# Designing a minibinder for the PqqA binding protein

The target is the PqqA binding protein from Alphaproteobacteria.

Target sequence: MSVDPNEKPFLPRGVRLHFDKVRDDWVLLAPERAIRLDDIGLAILNELDGERSLSMIATSLAEKYGAPADQVATDCVEFLQSLVDRRFVELRQ

Starting binder: MKILERLVEEVKNRFSEIKLLVKEEDEVAILTKKYLIRFILDKKQNVVFVLIARKENIDNVDKELLPGEFEADDYDYIIEKIEEALSQ

All structures and effects on binding described here are computed rather than measured.

## Round 1: Asp59Glu + Glu71Asp

The binder's loop residue Asp59 grazes the target's Arg23 and Arg36, while Glu71 forms a salt bridge with target Arg13. What happens if both acids change length?

Result: Predicted binding is about the same, so the starting design remains the running best. The variant's placement is too uncertain to read its contacts.

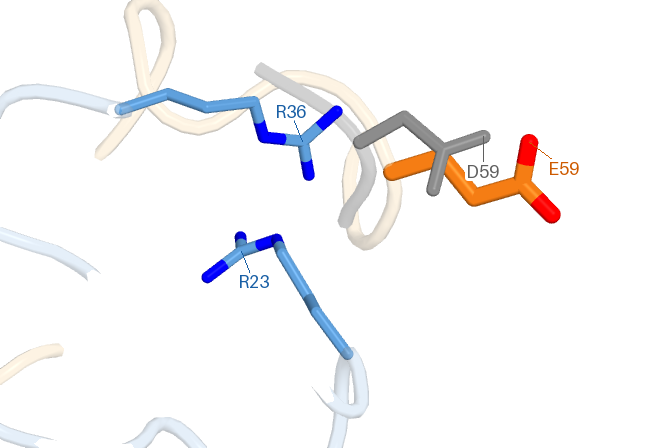
Asp59Glu near target Arg23 and Arg36, with the old side chain gray, the new one orange and target residues blue. Each close-up shows one of several predicted models, with close polar atoms joined by dashes; a bond that most other predictions lack is treated as absent in the text.

## Round 2: Ile40Val

Ile40, on the binder's third strand, rests against target His18. Does removing one carbon matter?

Result: There is little change in predicted binding, and Ile40 stays. Valine touches target His18 and Leu29, suggesting that either branched hydrophobic residue fits.

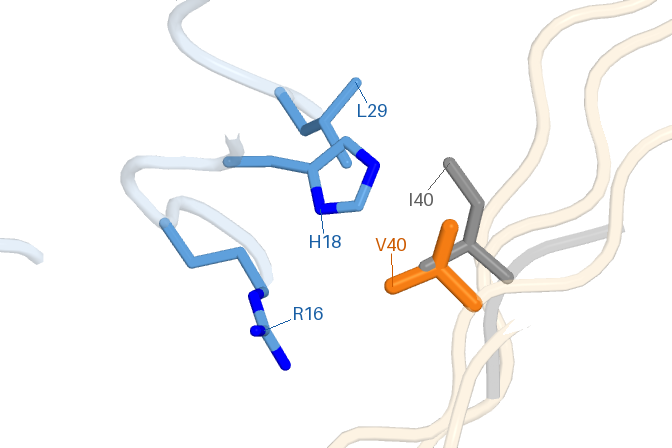
Ile40Val with target Arg16, His18 and Leu29.

## Round 3: Gln45Met + Ile58Glu

In the binder's loops, Gln45 hydrogen-bonds with target Arg13 and Gly14, and Ile58's backbone bonds to target Arg23. What follows from making the first nonpolar and the second acidic?

Result: Predicted binding is weaker, and the pair is dropped. No reliable structure emerges, though methionine's inability to donate a side-chain hydrogen bond may contribute.

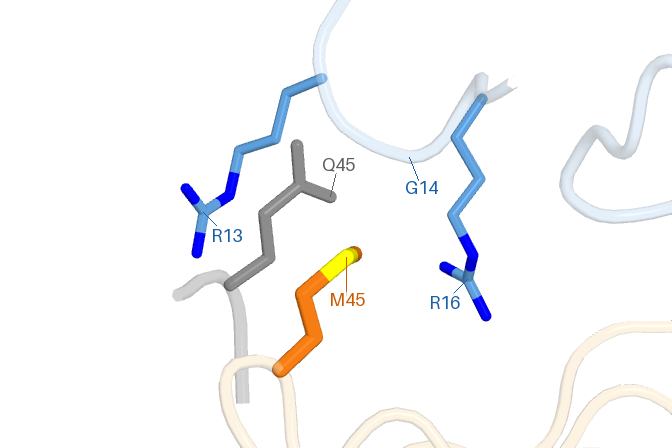
Gln45Met with target Arg13, Gly14 and Arg16.

## Round 4: Glu24Phe + Glu27Arg

Both binder glutamates form salt bridges with target Lys21, and Glu27 also hydrogen-bonds to target His18. How do a ring and a positive charge compare?

Result: They give weaker predicted binding and are set aside. The pose is uncertain, but removing both acids and placing arginine near a lysine is plausibly unfavorable.

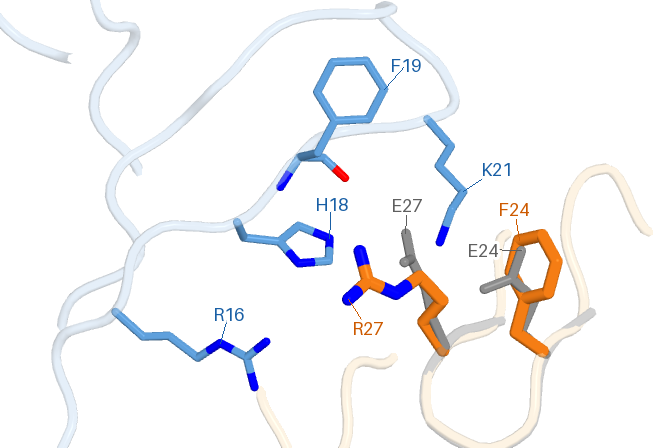
Glu24Phe + Glu27Arg laid onto the earlier pose, with target Arg16, His18 and Lys21.

## Round 5: Leu36Trp + Pro67Lys

Binder Leu36 meets target Val22, and Pro67, on the fifth strand, lies against target Glu32 and Arg33. What do larger side chains do here?

Result: Binding is predicted to be weaker, so neither is kept. Without a dependable structure, crowding by tryptophan and loss of proline's rigidity are only possibilities.

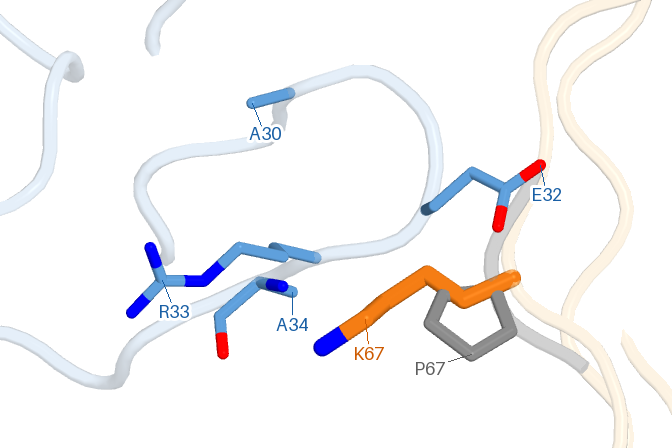
Pro67Lys with target Glu32, Arg33 and their neighbors.

## Round 6: Glu24Tyr + Ile58Trp

Binder Glu24 pairs with target Lys21, while Ile58 reaches target Arg23 through its backbone. Do aromatic residues suit these sites?

Result: The variant is dropped, with weaker predicted binding. Its contacts are unresolved, although tyrosine cannot supply the charge for a salt bridge.

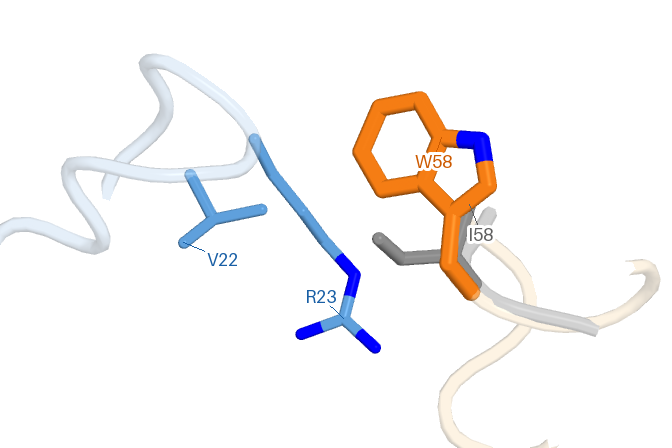
Ile58Trp with target Val22 and Arg23.

## Round 7: Val47Ile + Val61Leu

Val47, on the binder's fourth strand, scarcely reaches target Arg13. Loop residue Val61 sits against target Arg23, Ala34 and Arg36. What does one more carbon on each do?

Result: Predicted binding is far stronger, making this the running best. Ile47 now packs against target Arg13, and Leu61 adds target Ile35. A closer fit may help, but neither substitution nor either new contact can be credited alone.

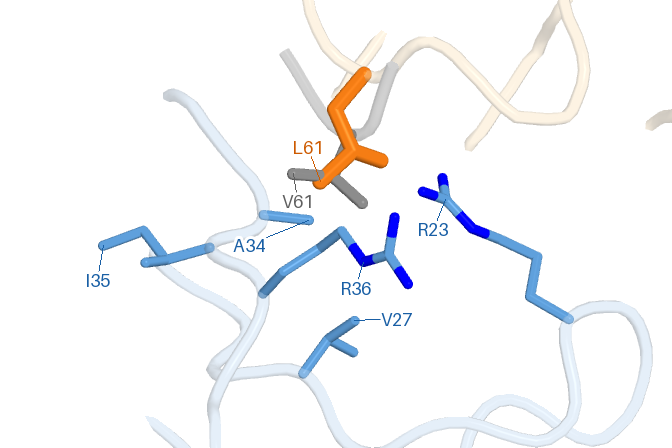
Val61Leu with target Arg23, Ala34, Ile35 and Arg36.

## Round 8: Phe49Leu + Glu69Thr

Binder Phe49 covers target Gly14, Arg16 and Leu29, while Glu69 touches target Gly14 and Pro31. What if both shrink?

Result: Predicted binding holds roughly level, and the pair is not adopted. Leu49 meets target Arg16, His18 and Leu29, and Thr69 hydrogen-bonds to the target backbone at Gly14 and Ala30. Losses elsewhere, including binder Glu27's bond to target His18, may offset this.

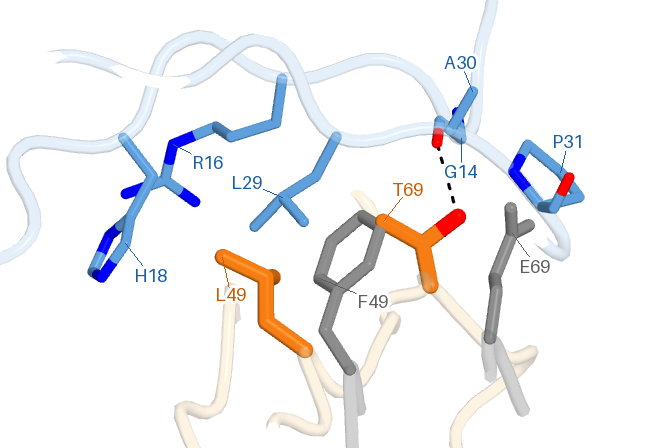
Phe49Leu + Glu69Thr with target Gly14, Arg16, His18, Leu29 and Ala30.

## Round 9: Gly68Trp + Glu69Leu

On the binder's fifth strand, Gly68 skims target Pro31, and Glu69 contacts target Gly14 and Pro31. How does hydrophobic bulk fare?

Result: The running best stands, with predicted binding essentially unchanged. Trp68 finds no lasting partner, and Leu69 repeats glutamate's contacts. The two contacts added in round 7 disappear, so they probably do not fully explain that gain.

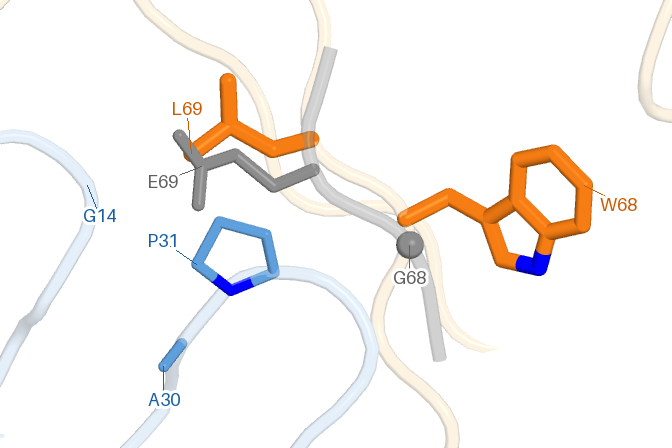
Gly68Trp + Glu69Leu with target Gly14, Ala30 and Pro31.

## Round 10: Asp59Tyr + Pro67Leu

Binder Asp59 only brushes target Arg23, whereas Pro67 rests on target Glu32 and Arg33. What do tyrosine and leucine bring?

Result: Far weaker predicted binding rules out the pair, and no trustworthy pose is found. Both variants replacing Pro67 have lost ground, hinting that its ring matters, though each carried a second substitution.

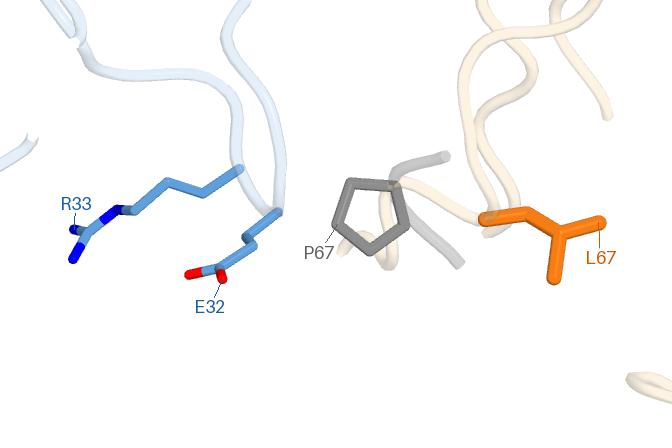
Pro67Leu with target Glu32 and Arg33.

## Round 11: Gln45Asn

Binder Gln45 contacts target Arg13 and hydrogen-bonds to the backbone of target Gly14. Does the amide's reach matter?

Result: Predicted binding is similar, and Gln45 remains. Asparagine keeps the contacts with target Arg13 but loses the bond to Gly14, which therefore seems dispensable and is unlikely to explain round 3 alone.

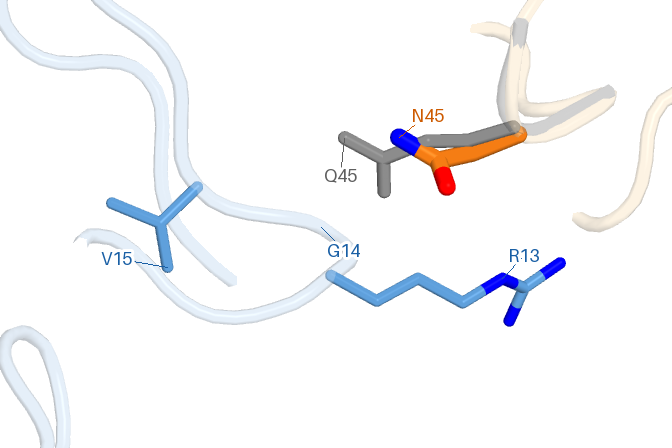
Gln45Asn with target Arg13, Gly14 and Val15.

## Round 12: Leu61Asp + Glu69His

Binder Leu61 lies against target Arg23, Ala34, Ile35 and Arg36, and Glu69 against target Gly14 and Pro31. What if one site gains an acid and the other loses one?

Result: No clear shift in predicted binding appears, so neither is retained. Asp61 trades its packing for a salt bridge with target Arg23, perhaps an even exchange, while His69 keeps glutamate's contacts.

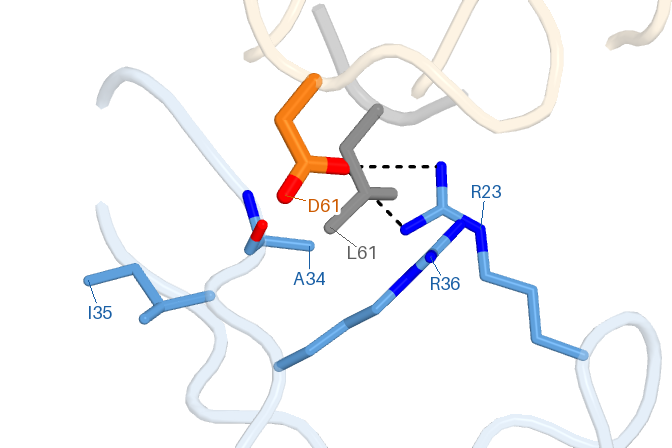
Leu61Asp with target Arg23, Ala34, Ile35 and Arg36.

## Round 13: Glu27Tyr + Glu69Ala

Glu27, on the binder's second strand, hydrogen-bonds to target His18. Binder Glu69 touches target Gly14 and Pro31. What happens when one becomes aromatic and the other small?

Result: Stronger predicted binding makes this the running best. Tyr27 lies against target His18 and Lys21 and hydrogen-bonds to Asp20. Ala69 gains a backbone contact with target Pro31, and binder Leu51 now meets target Leu29. The ring's broad surface may help, but the two effects cannot be separated.

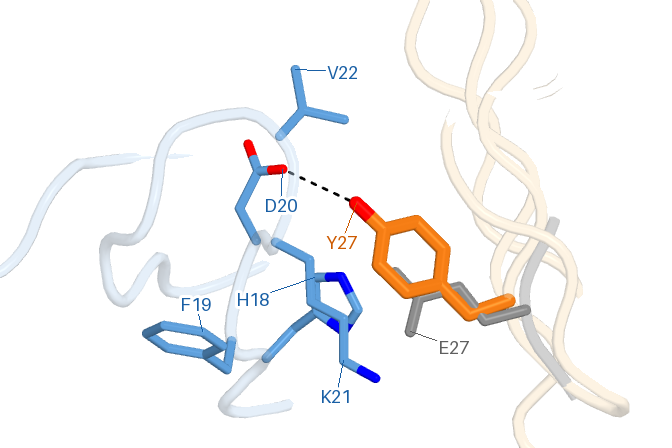
Glu27Tyr with target His18, Asp20 and Lys21.

## Round 14: Ile40Asp + Asp42Glu

On the binder's third strand, Ile40 touches target His18, and Asp42 forms a salt bridge with target Arg16. How does adding one acid and lengthening another turn out?

Result: Predicted binding is much weaker, and both are discarded. Asp40 takes over the salt bridge and hydrogen-bonds to target His18, while Glu42 merely touches target Arg16. Stripping water from a charge at a formerly hydrophobic site may cost more than these bonds return.

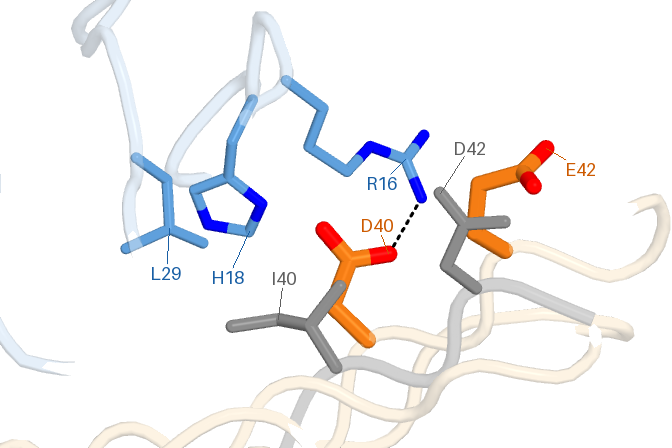
Ile40Asp + Asp42Glu with target Arg16, His18 and Leu29.

## Round 15: Ile40Arg + Leu61Val

Binder Ile40 sits on target His18, and Leu61 spans target Arg23 and Ala34 through Arg36. What about a positive charge at the first and valine again at the second?

Result: The pair is rejected, its predicted binding far weaker and its placement unclear. Arginine might repel target Arg16, and valine undoes part of round 7.

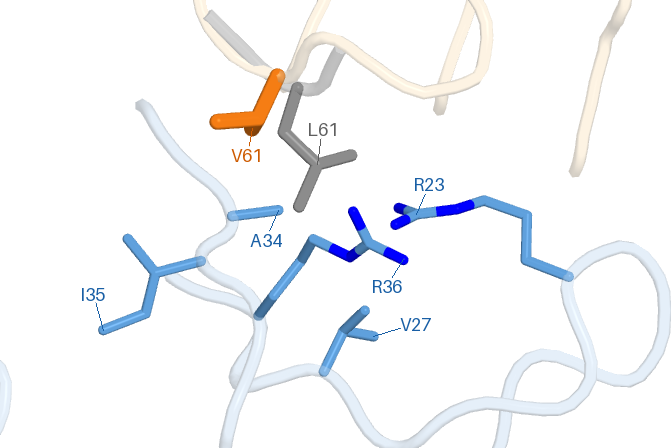
Leu61Val laid onto the earlier pose, with target Arg23, Ala34, Ile35 and Arg36.

## Round 16: Leu51Val

Leu51, on the binder's fourth strand, packs against target Leu29. Does a shorter hydrophobic residue behave differently?

Result: With valine, predicted binding is weaker, so Leu51 stays. Valine hardly reaches target Leu29, a loss apparently not repaid by a new hydrogen bond from binder Leu41's backbone to target Arg16.

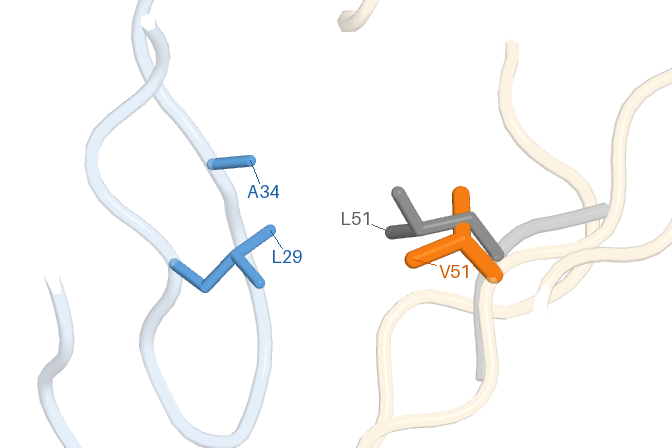
Leu51Val with target Leu29 and Ala34.

## Round 17: Phe49Ala + Ile58Phe

Binder Phe49 covers target Gly14, Arg16 and Leu29, while Ile58 now just grazes target Arg23. What if the first loses a ring and the second gains one?

Result: Predicted binding becomes far weaker, and neither carries forward. The structure is unreliable, but since leucine was tolerated at position 49, alanine may simply be too small.

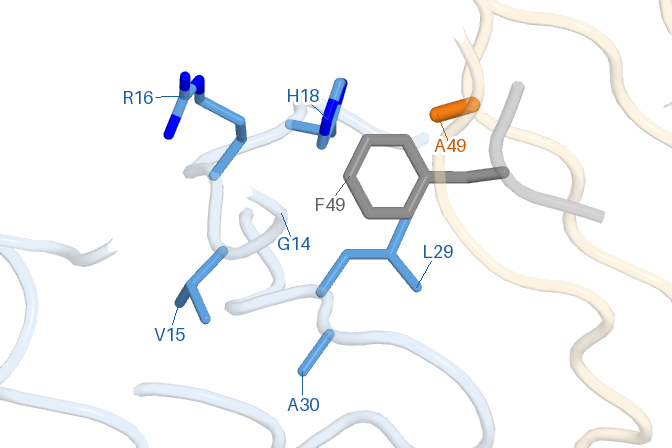
Phe49Ala with target Gly14, Arg16, His18 and Leu29.

## Round 18: Arg38Gln

Arg38, on the binder's third strand, forms a salt bridge with target Asp20. What does a neutral amide do in its place?

Result: This substitution alone gives far stronger predicted binding and becomes the running best. Gln38 hydrogen-bonds to target Asp20, and binder Tyr27 shifts its bond to the backbone of target Lys21. Arg38 lay near target Arg23 in the starting design, so glutamine may keep a polar contact while easing repulsion.

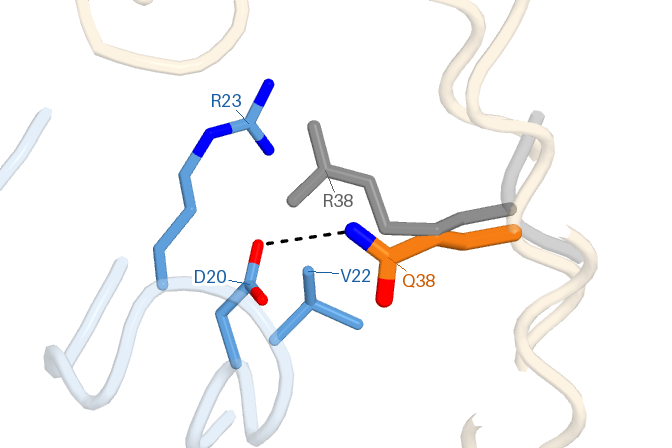
Arg38Gln with target Asp20, Val22 and Arg23.

## Round 19: Asp42Tyr + Glu71Gln

Binder Asp42 and Glu71 form salt bridges with target Arg16 and Arg13, respectively. How do neutral replacements fare here?

Result: Predicted binding is weaker, leaving the running best in place. Tyr42 still touches target Arg16, and Gln71 scarcely meets target Arg13. Losing both salt bridges is the likely cause.

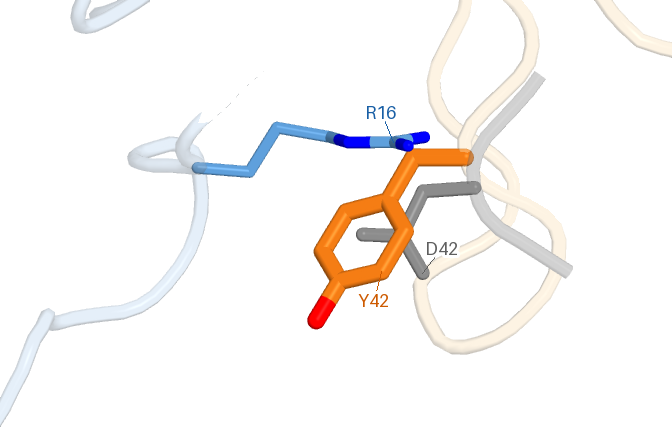
Asp42Tyr with target Arg16.

## The overall best design

The best design carries Glu27Tyr + Arg38Gln + Val47Ile + Val61Leu + Glu69Ala, and its predicted binding is far stronger than the starting design's.

Final sequence: MKILERLVEEVKNRFSEIKLLVKEEDYVAILTKKYLIQFILDKKQNIVFVLIARKENIDNLDKELLPGAFEADDYDYIIEKIEEALSQ

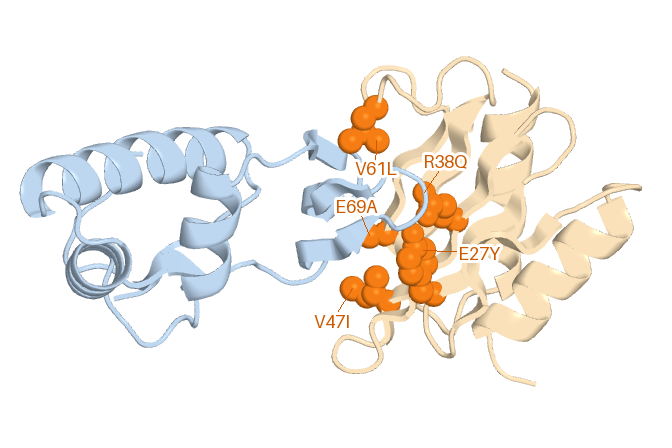
The final complex, with the target pale blue, the binder pale orange and side chains that differ from the start as orange spheres.

## What this target wants from a binder

The predictions favor a hydrophobic center over target Arg16, His18 and Leu29: isoleucine or valine at binder position 40, a sizable residue such as phenylalanine at 49, and leucine at 51. Binder Ile47 and Leu61 are favored as a pair, although a variant with aspartate at 61 held level.

Around this center, the predictions favor acids facing the target's positive charges, with binder Glu24, Asp42 and Glu71 meeting target Lys21, Arg16 and Arg13. Opposite target Asp20, neutral Gln38 is the clearest single preference. Binder Tyr27, against target His18 and Lys21, is favored together with Ala69, at a position that tolerates varied side chains.

The predictions argue against arginine at binder position 38 and shortening Leu51. Less certainly, because these changes came in pairs, they also discourage a charge at 40, alanine at 49, removing those three acids, and replacing Pro67 or Ile58.